Student: How does a binder grip a site where aromatic rings sit among charged side chains and polar loop backbone? The target is a eukaryotic glutaredoxin: MSAAKSKVEGIIADNNVVVFSKSYCSYSRATKSLLNEAGIPYFVLELDQIDDGAAIQDALADLTHQRTVPNVFIAQKHIGGNSDLQARKNELSALVSAGAAAKPSKA

The starting design is a helical minibinder of 92 residues: SNGLSKEEREELFLRLFDKIFAKLHKIEEIVRNQPGVSIEELEKFLKQAEEIKEEFEKLYEIFRDKKVPAVIKDIVELKEEIKKQIEELKKQ

Predicted structure:
Amino acid sequence: MSAAKSKVEGIIADNNVVVFSKSYCSYSRATKSLLNEAGIPYFVLELDQIDDGAAIQDALADLTHQRTVPNVFIAQKHIGGNSDLQARKNELSALVSAGAAAKPSKA
Amino acid sequence: SNGLSKEEREELFLRLFDKIFAKLHKIEEIVRNQPGVSIEELEKFLKQAEEIKEEFEKLYEIFRDKKVPAVIKDIVELKEEIKKQIEELKKQ
């Protein structure tokens, strides 16, 4: 297990809503806007502004099969990117409240 | 010339930047998230990534916004990843 993978897992464990982001990414900006409009607090890590950003992206790819940003986690579950989050915007309250409980299902 | 405020100029830059970035994002999604991309597709993406880099360089000539050098670093990294995938497929 790499240091980057341990860091990612720690961030996800410590924060109910996590957005791995790049400061210049319009899709990351849209994700942040959705969460802000919903009044949902979130932890954001701007991968273009830290030295280990590429290593963190590699770790995310290993864990989720998604290296691209935004990379969103809610209640320790991988949601996906901006399109995945937007498609589930009506579920956000339920997703956030699930915490450590059984994972919600859209189906 | 234009009489754009600082805010209006920044909004114009972001609109243009986001258009170019959407092209890059599509390539990144395929190369970095999908298995089974053929050598032929990877070679096309490598060429497209270079063309996208040139589009960002032209934008930088006009606006000099630091987001452009930042995304160019990511394009260089993407091109190296594409080359690695091509090499790995040729070993098969």

Tutor: It has to cover nonpolar surface while finding partners for the polar groups it takes away from water. The target offers Y24 and C25 in a loop, S26, Y27 and R29 on a helix, and Q66, R67 and T68 in another loop. Every structure and binding effect here is computed, not measured.

Student: The first round combines F21Q and A70K. Binder F21, on helix 1, lies against target Y24, C25 and Y27, and A70, on helix 3, touches Y24. What happens?

Tutor: The pair is predicted to be strongly deleterious, and the start remains the working design. The model cannot place this variant reliably. Losing the ring or putting a charge beside Y24 could each be responsible.

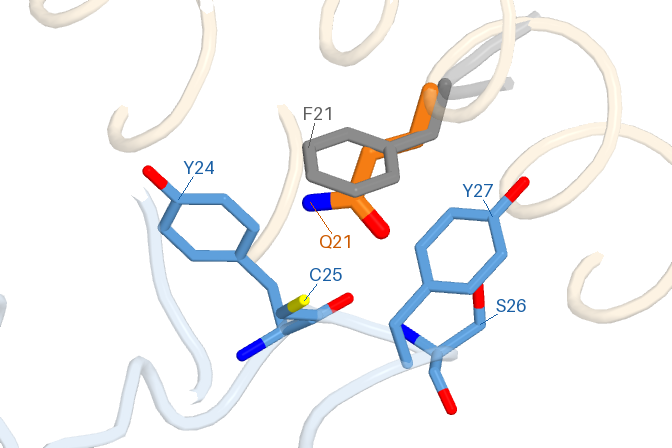
F21Q overlaid on the earlier pose near target Y24, C25, S26 and Y27, with the old side chain gray, the new one orange and target residues blue. Here and below, any dashes link polar atoms that lie close in one sampled model; the text follows the consensus of the predictions, so the two can differ.

Student: Binder V71, on helix 3, also touches target Y24. What about V71W?

Tutor: It is expected to hurt badly. No dependable complex emerges, perhaps because tryptophan is too large for the space valine fills.

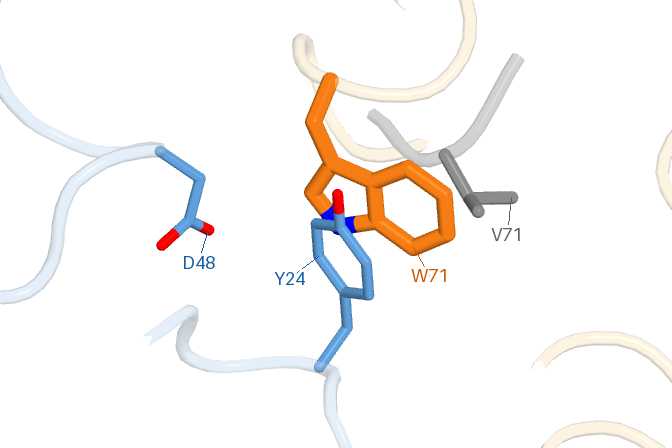
V71W overlaid on the earlier pose, with target Y24 and D48.

Student: And A70L alone, where alanine meets target Y24?

Tutor: That is predicted to improve binding, and it enters the working design. Leucine also rests on Y24, probably covering more of the ring than a methyl group can.

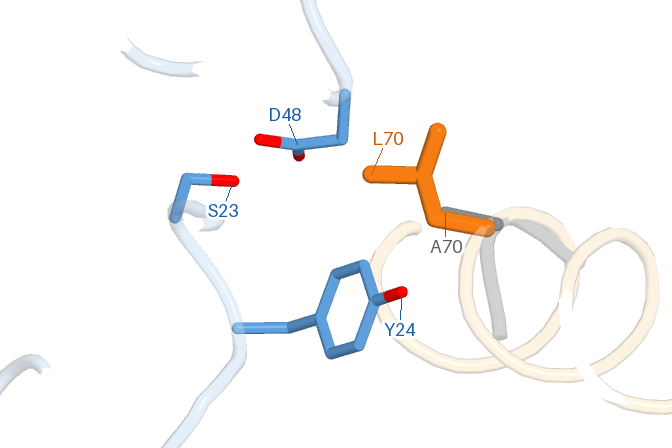
A70L with target S23, Y24 and D48.

Student: Next come H25F and N33Y on helix 1. Binder H25 touches target Y27, while N33 touches Q66 and hydrogen-bonds to T68 and the R67 backbone.

Tutor: This variant is far less likely to bind, by the model. F25 still meets Y27 and binder D74 gains contact with Y24, but Y33 has no lasting partner and binder E29 lets go of T68. That suggests a disrupted polar patch, though neither mutation is isolated.

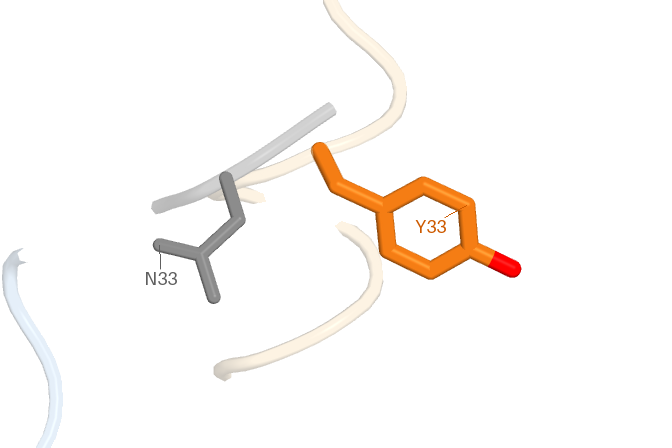
N33Y, with the old binder overlaid on the new pose and no target residue near enough to draw.

Student: What if N33S replaces that same asparagine, alongside E28A, whose glutamate on helix 1 only grazes target T68?

Tutor: Together they are predicted to be very harmful, and the binder's placement becomes uncertain. Serine may be too short for asparagine's hydrogen bonds, but losing E28 could matter too.

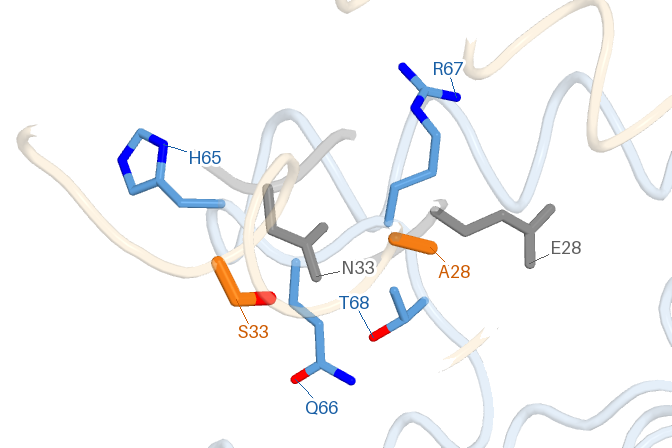
N33S and E28A with target H65, Q66, R67 and T68.

Student: How does F21L fare, replacing the ring that lies against target Y24, C25 and Y27?

Tutor: It is predicted to impair binding severely, leaving no trustworthy pose. Leucine is hydrophobic too, so the position seems to need phenylalanine's size or flat face.

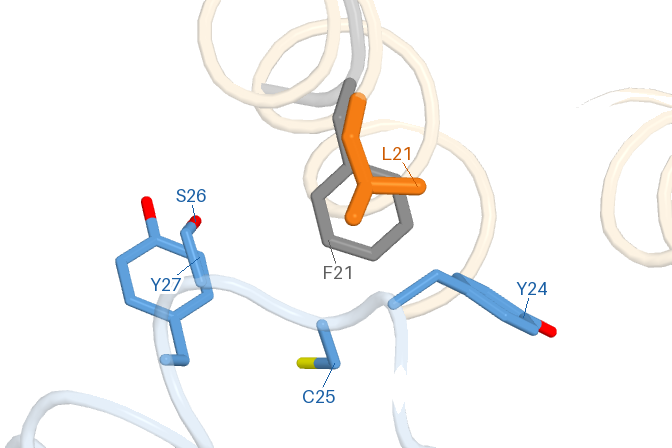
F21L with target Y24, C25, S26 and Y27.

Student: Binder F17, a turn earlier, rests on target Y24. What does F17N do?

Tutor: By the model, binding becomes much less likely. No reliable arrangement is found, and a small polar amide is presumably a poor substitute for a ring here.

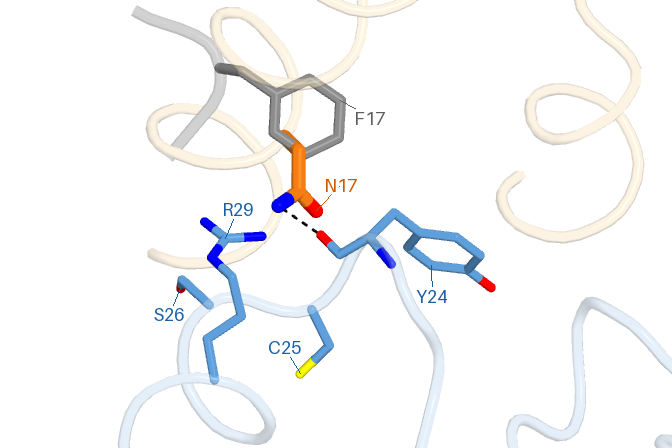
F17N with target Y24, C25, S26 and R29.

Student: This round pairs K26A on helix 1 with I62E on helix 2. Neither original residue keeps contact with the target.

Tutor: The pair is predicted to be beneficial, and both join the working design. Neither new residue holds the target either. Elsewhere, binder E81 gains a salt bridge to target R67, and binder R32 approaches the similarly charged target K22. The benefit may be indirect, and cannot be assigned to either mutation.

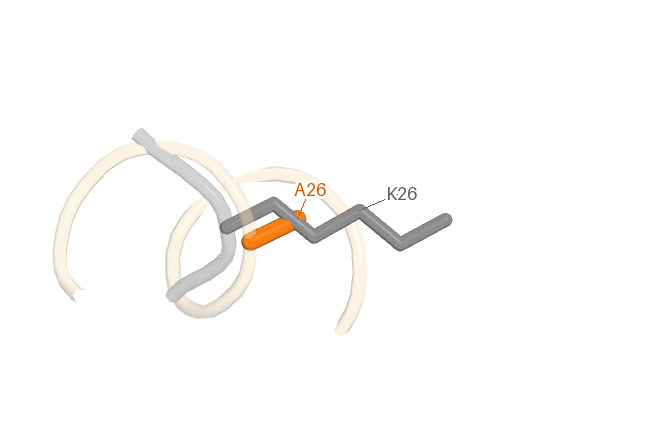
K26A, with no target residue near enough to draw.

Student: Back at binder F17, which rests on target Y24, what about F17Y?

Tutor: It is expected to help and is carried forward. Y17 hydrogen-bonds to the Y24 backbone in place of the earlier packing. Binder D18 now hydrogen-bonds to target S26 instead of just touching it, and F21 reaches S26 too. Binder D74 gains packing against Y24 but loses its salt bridge to target K22. Tyrosine plausibly suits because it keeps the ring and puts a polar group farther out than asparagine can.

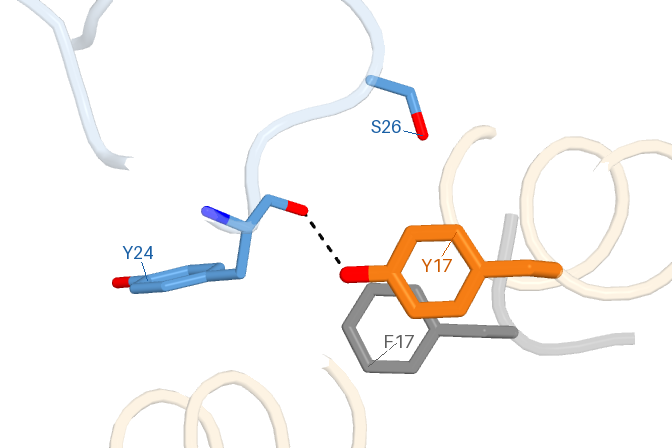
F17Y with target Y24 and S26.

Student: Binder D74, on helix 3, now touches target Y24 and hydrogen-bonds to it. What follows from D74G?

Tutor: It is predicted to be neutral, so the working design keeps D74. Glycine hardly reaches Y24, and binder R32 is no longer close to target K22. The aspartate's contacts may contribute little, or reduced repulsion may offset their loss.

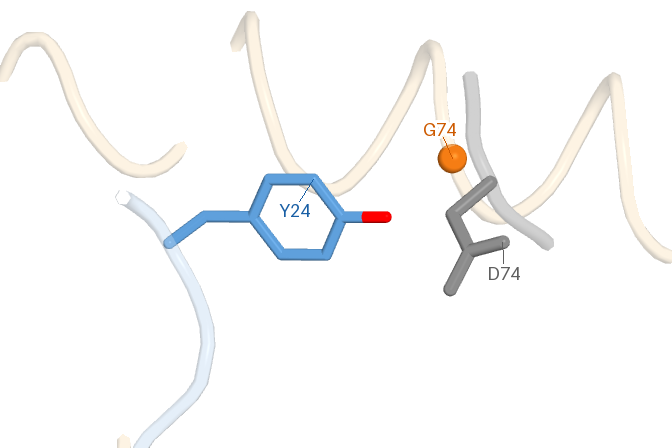
D74G with target Y24.

Student: Now take R32E with N33S. On helix 1, R32 lies against target R67 and T68, near K22. N33 touches Q66 and T68 and still makes its hydrogen bonds.

Tutor: The combination is predicted to impair binding greatly. E32 still touches R67, but S33 has no stable contact. Reversing the charge might look attractive near lysine and arginine, yet any gain seems outweighed, possibly by the lost hydrogen bonds.

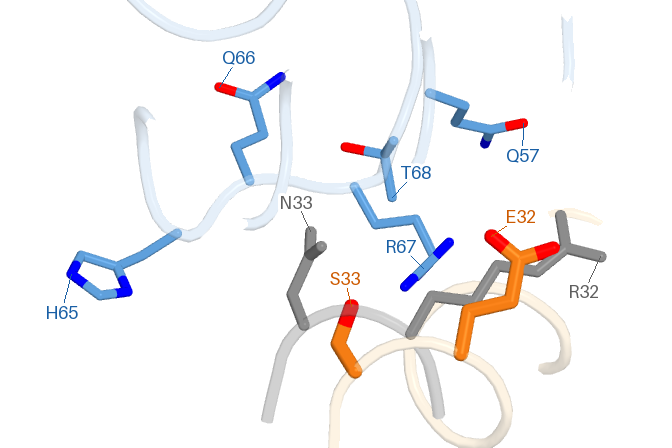
R32E and N33S with target Q57, H65, Q66, R67 and T68.

Student: What about A22V with N33Q? Binder A22, on helix 1, only brushes target Y27, and N33 holds the loop from Q66 to T68.

Tutor: These are expected to hurt a great deal. V22 still only brushes Y27. Q33 touches T68 and hydrogen-bonds to the backbone of R67 and T68, but binder E29 loses its hold on T68. The longer amide may shift the fit, though valine could share the blame.

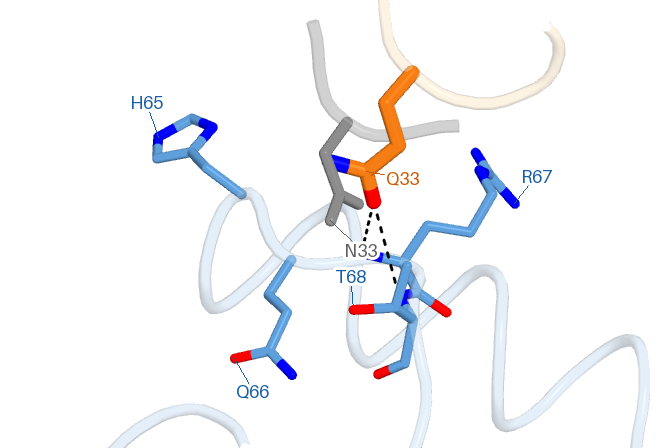
N33Q with target H65, Q66, R67 and T68.

Student: Binder E29, on helix 1, touches target T68 and hydrogen-bonds to it. How about E29Q?

Tutor: That is predicted to be harmless, without being adopted. Glutamine keeps both interactions, which suggests the charge is dispensable.

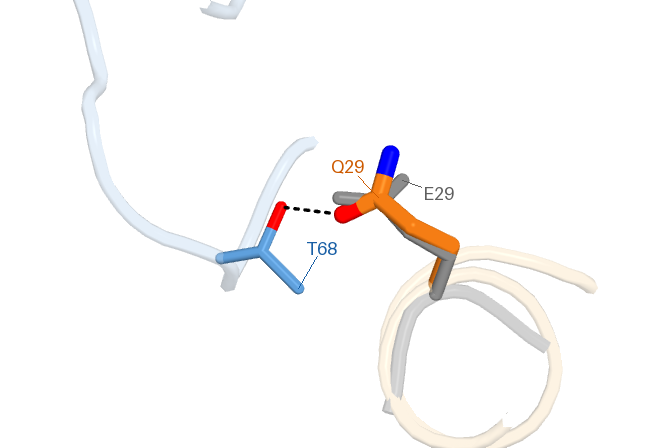
E29Q with target T68.

Student: And A22F alone, at the alanine that skims target Y27?

Tutor: It is predicted to be harmful. Phenylalanine still makes only glancing contact with Y27, so the added bulk appears to buy nothing. The contacts do not explain the decline.

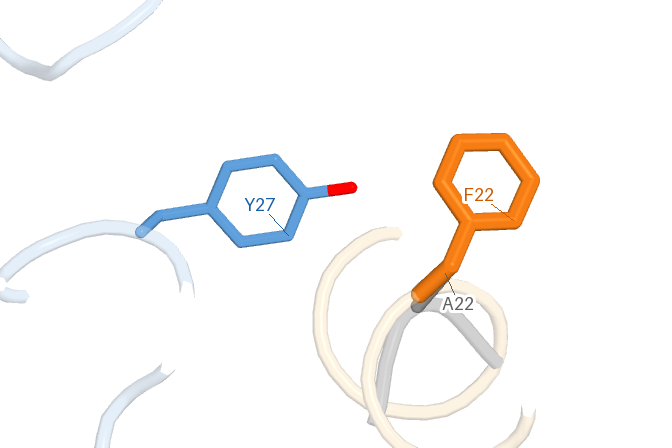
A22F with target Y27.

Student: Binder K67, on helix 3, leans on target Y24. What does K67F do?

Tutor: The variant is much less likely to bind, by the model, and has no convincing placement. A rigid ring may not fit where lysine's flexible chain lies, or the charged tip may matter.

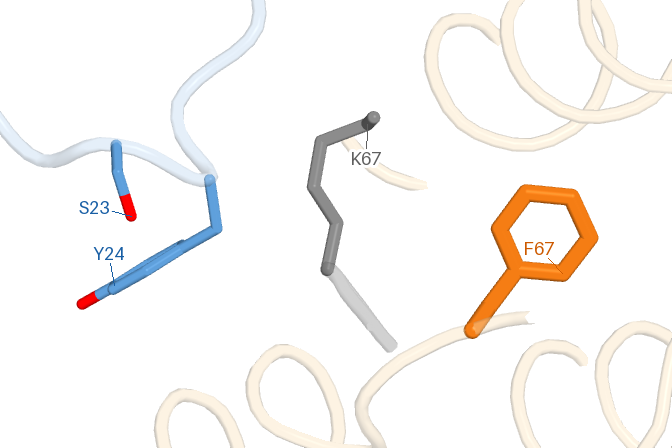
K67F overlaid on the earlier pose, with target S23 and Y24.

Student: And K67R, at that same contact with target Y24?

Tutor: The predicted effect is neutral, and lysine stays. The new arginine still leans on Y24, though it brings positive charge near target R29. Either long, flexible, basic side chain seems to serve.

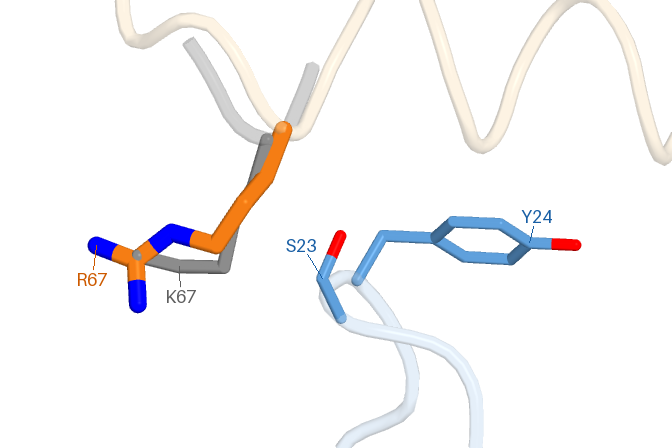
K67R with target S23 and Y24.

Student: This round combines H25I and L70Y. Binder H25 touches target Y27, and L70 touches Y24.

Tutor: They are predicted to be highly deleterious, with no well-defined complex. Branched isoleucine might fit Y27 poorly, or tyrosine might crowd Y24, but the two effects cannot be separated.

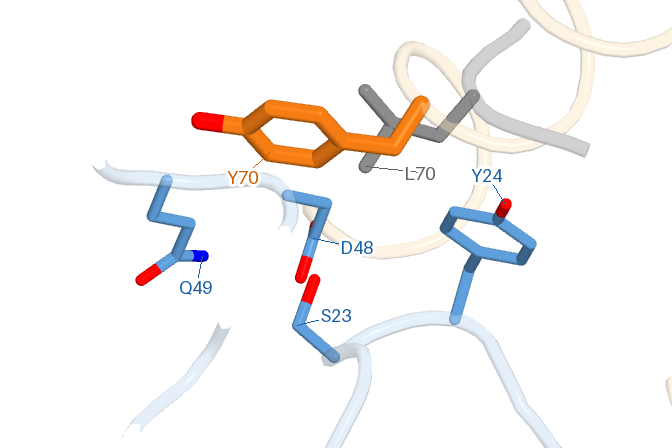
L70Y with target S23, Y24, D48 and Q49.

Student: What about E28H, at the binder glutamate that grazes target T68?

Tutor: It is expected to hurt severely, and the model cannot settle on a pose. So faint a contact does not explain this. The glutamate might instead support the binder's own helix or charge balance.

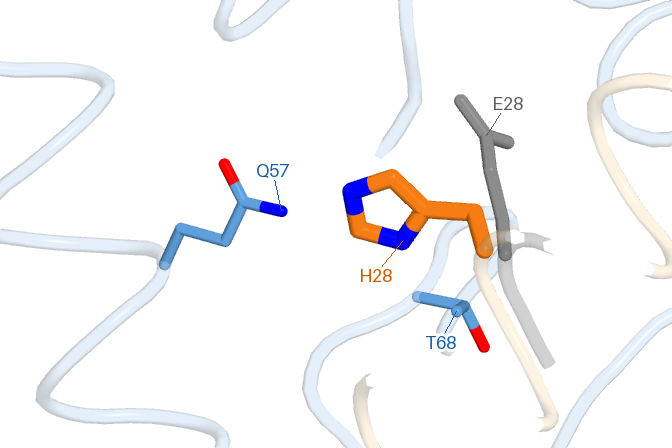
E28H overlaid on the earlier pose, with target Q57 and T68.

Student: Which design ranks highest overall?

Tutor: The one carrying F17Y, K26A, I62E and A70L, which by the model is far more likely to bind than the start. Its sequence is: SNGLSKEEREELFLRLYDKIFAKLHAIEEIVRNQPGVSIEELEKFLKQAEEIKEEFEKLYEEFRDKKVPLVIKDIVELKEEIKKQIEELKKQ

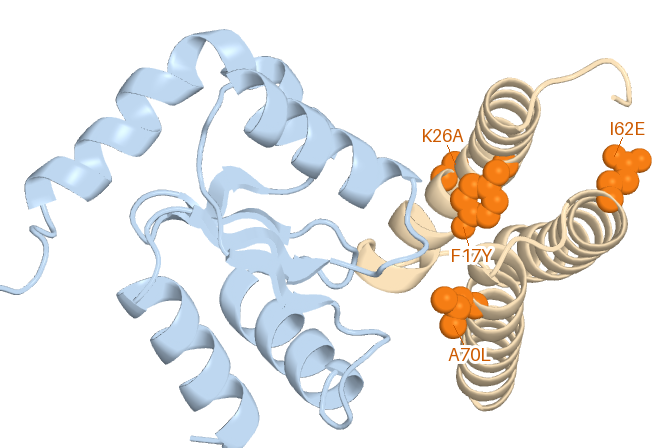
The whole final complex, with the target pale blue, the binder pale orange and side chains that differ from the start as orange spheres.

Student: So what does this target want from a binder?

Tutor: The predictions favor a close fit around target Y24 and Y27. On the binder, that means phenylalanine at 21, tyrosine at 17 to reach the Y24 backbone, leucine at 70, compact valine at 71, and lysine or arginine at 67. Binder H25 lies against Y27, and D18 pairs with target S26 and R29, though neither is changed alone.

At the other loop, they favor keeping binder N33 for its hydrogen bonds to target T68 and the R67 backbone. Every variant replacing it fares far worse, although each carries a second mutation. Binder position 29 accepts glutamate or glutamine, and 74 tolerates glycine. A26 and E62 are favored as a pair, without lasting target contact.

The predictions argue against removing the rings at binder positions 17 and 21, adding bulky aromatics at 22, 67 or 71, and assuming that a residue such as E28 is free to change because it scarcely meets the target.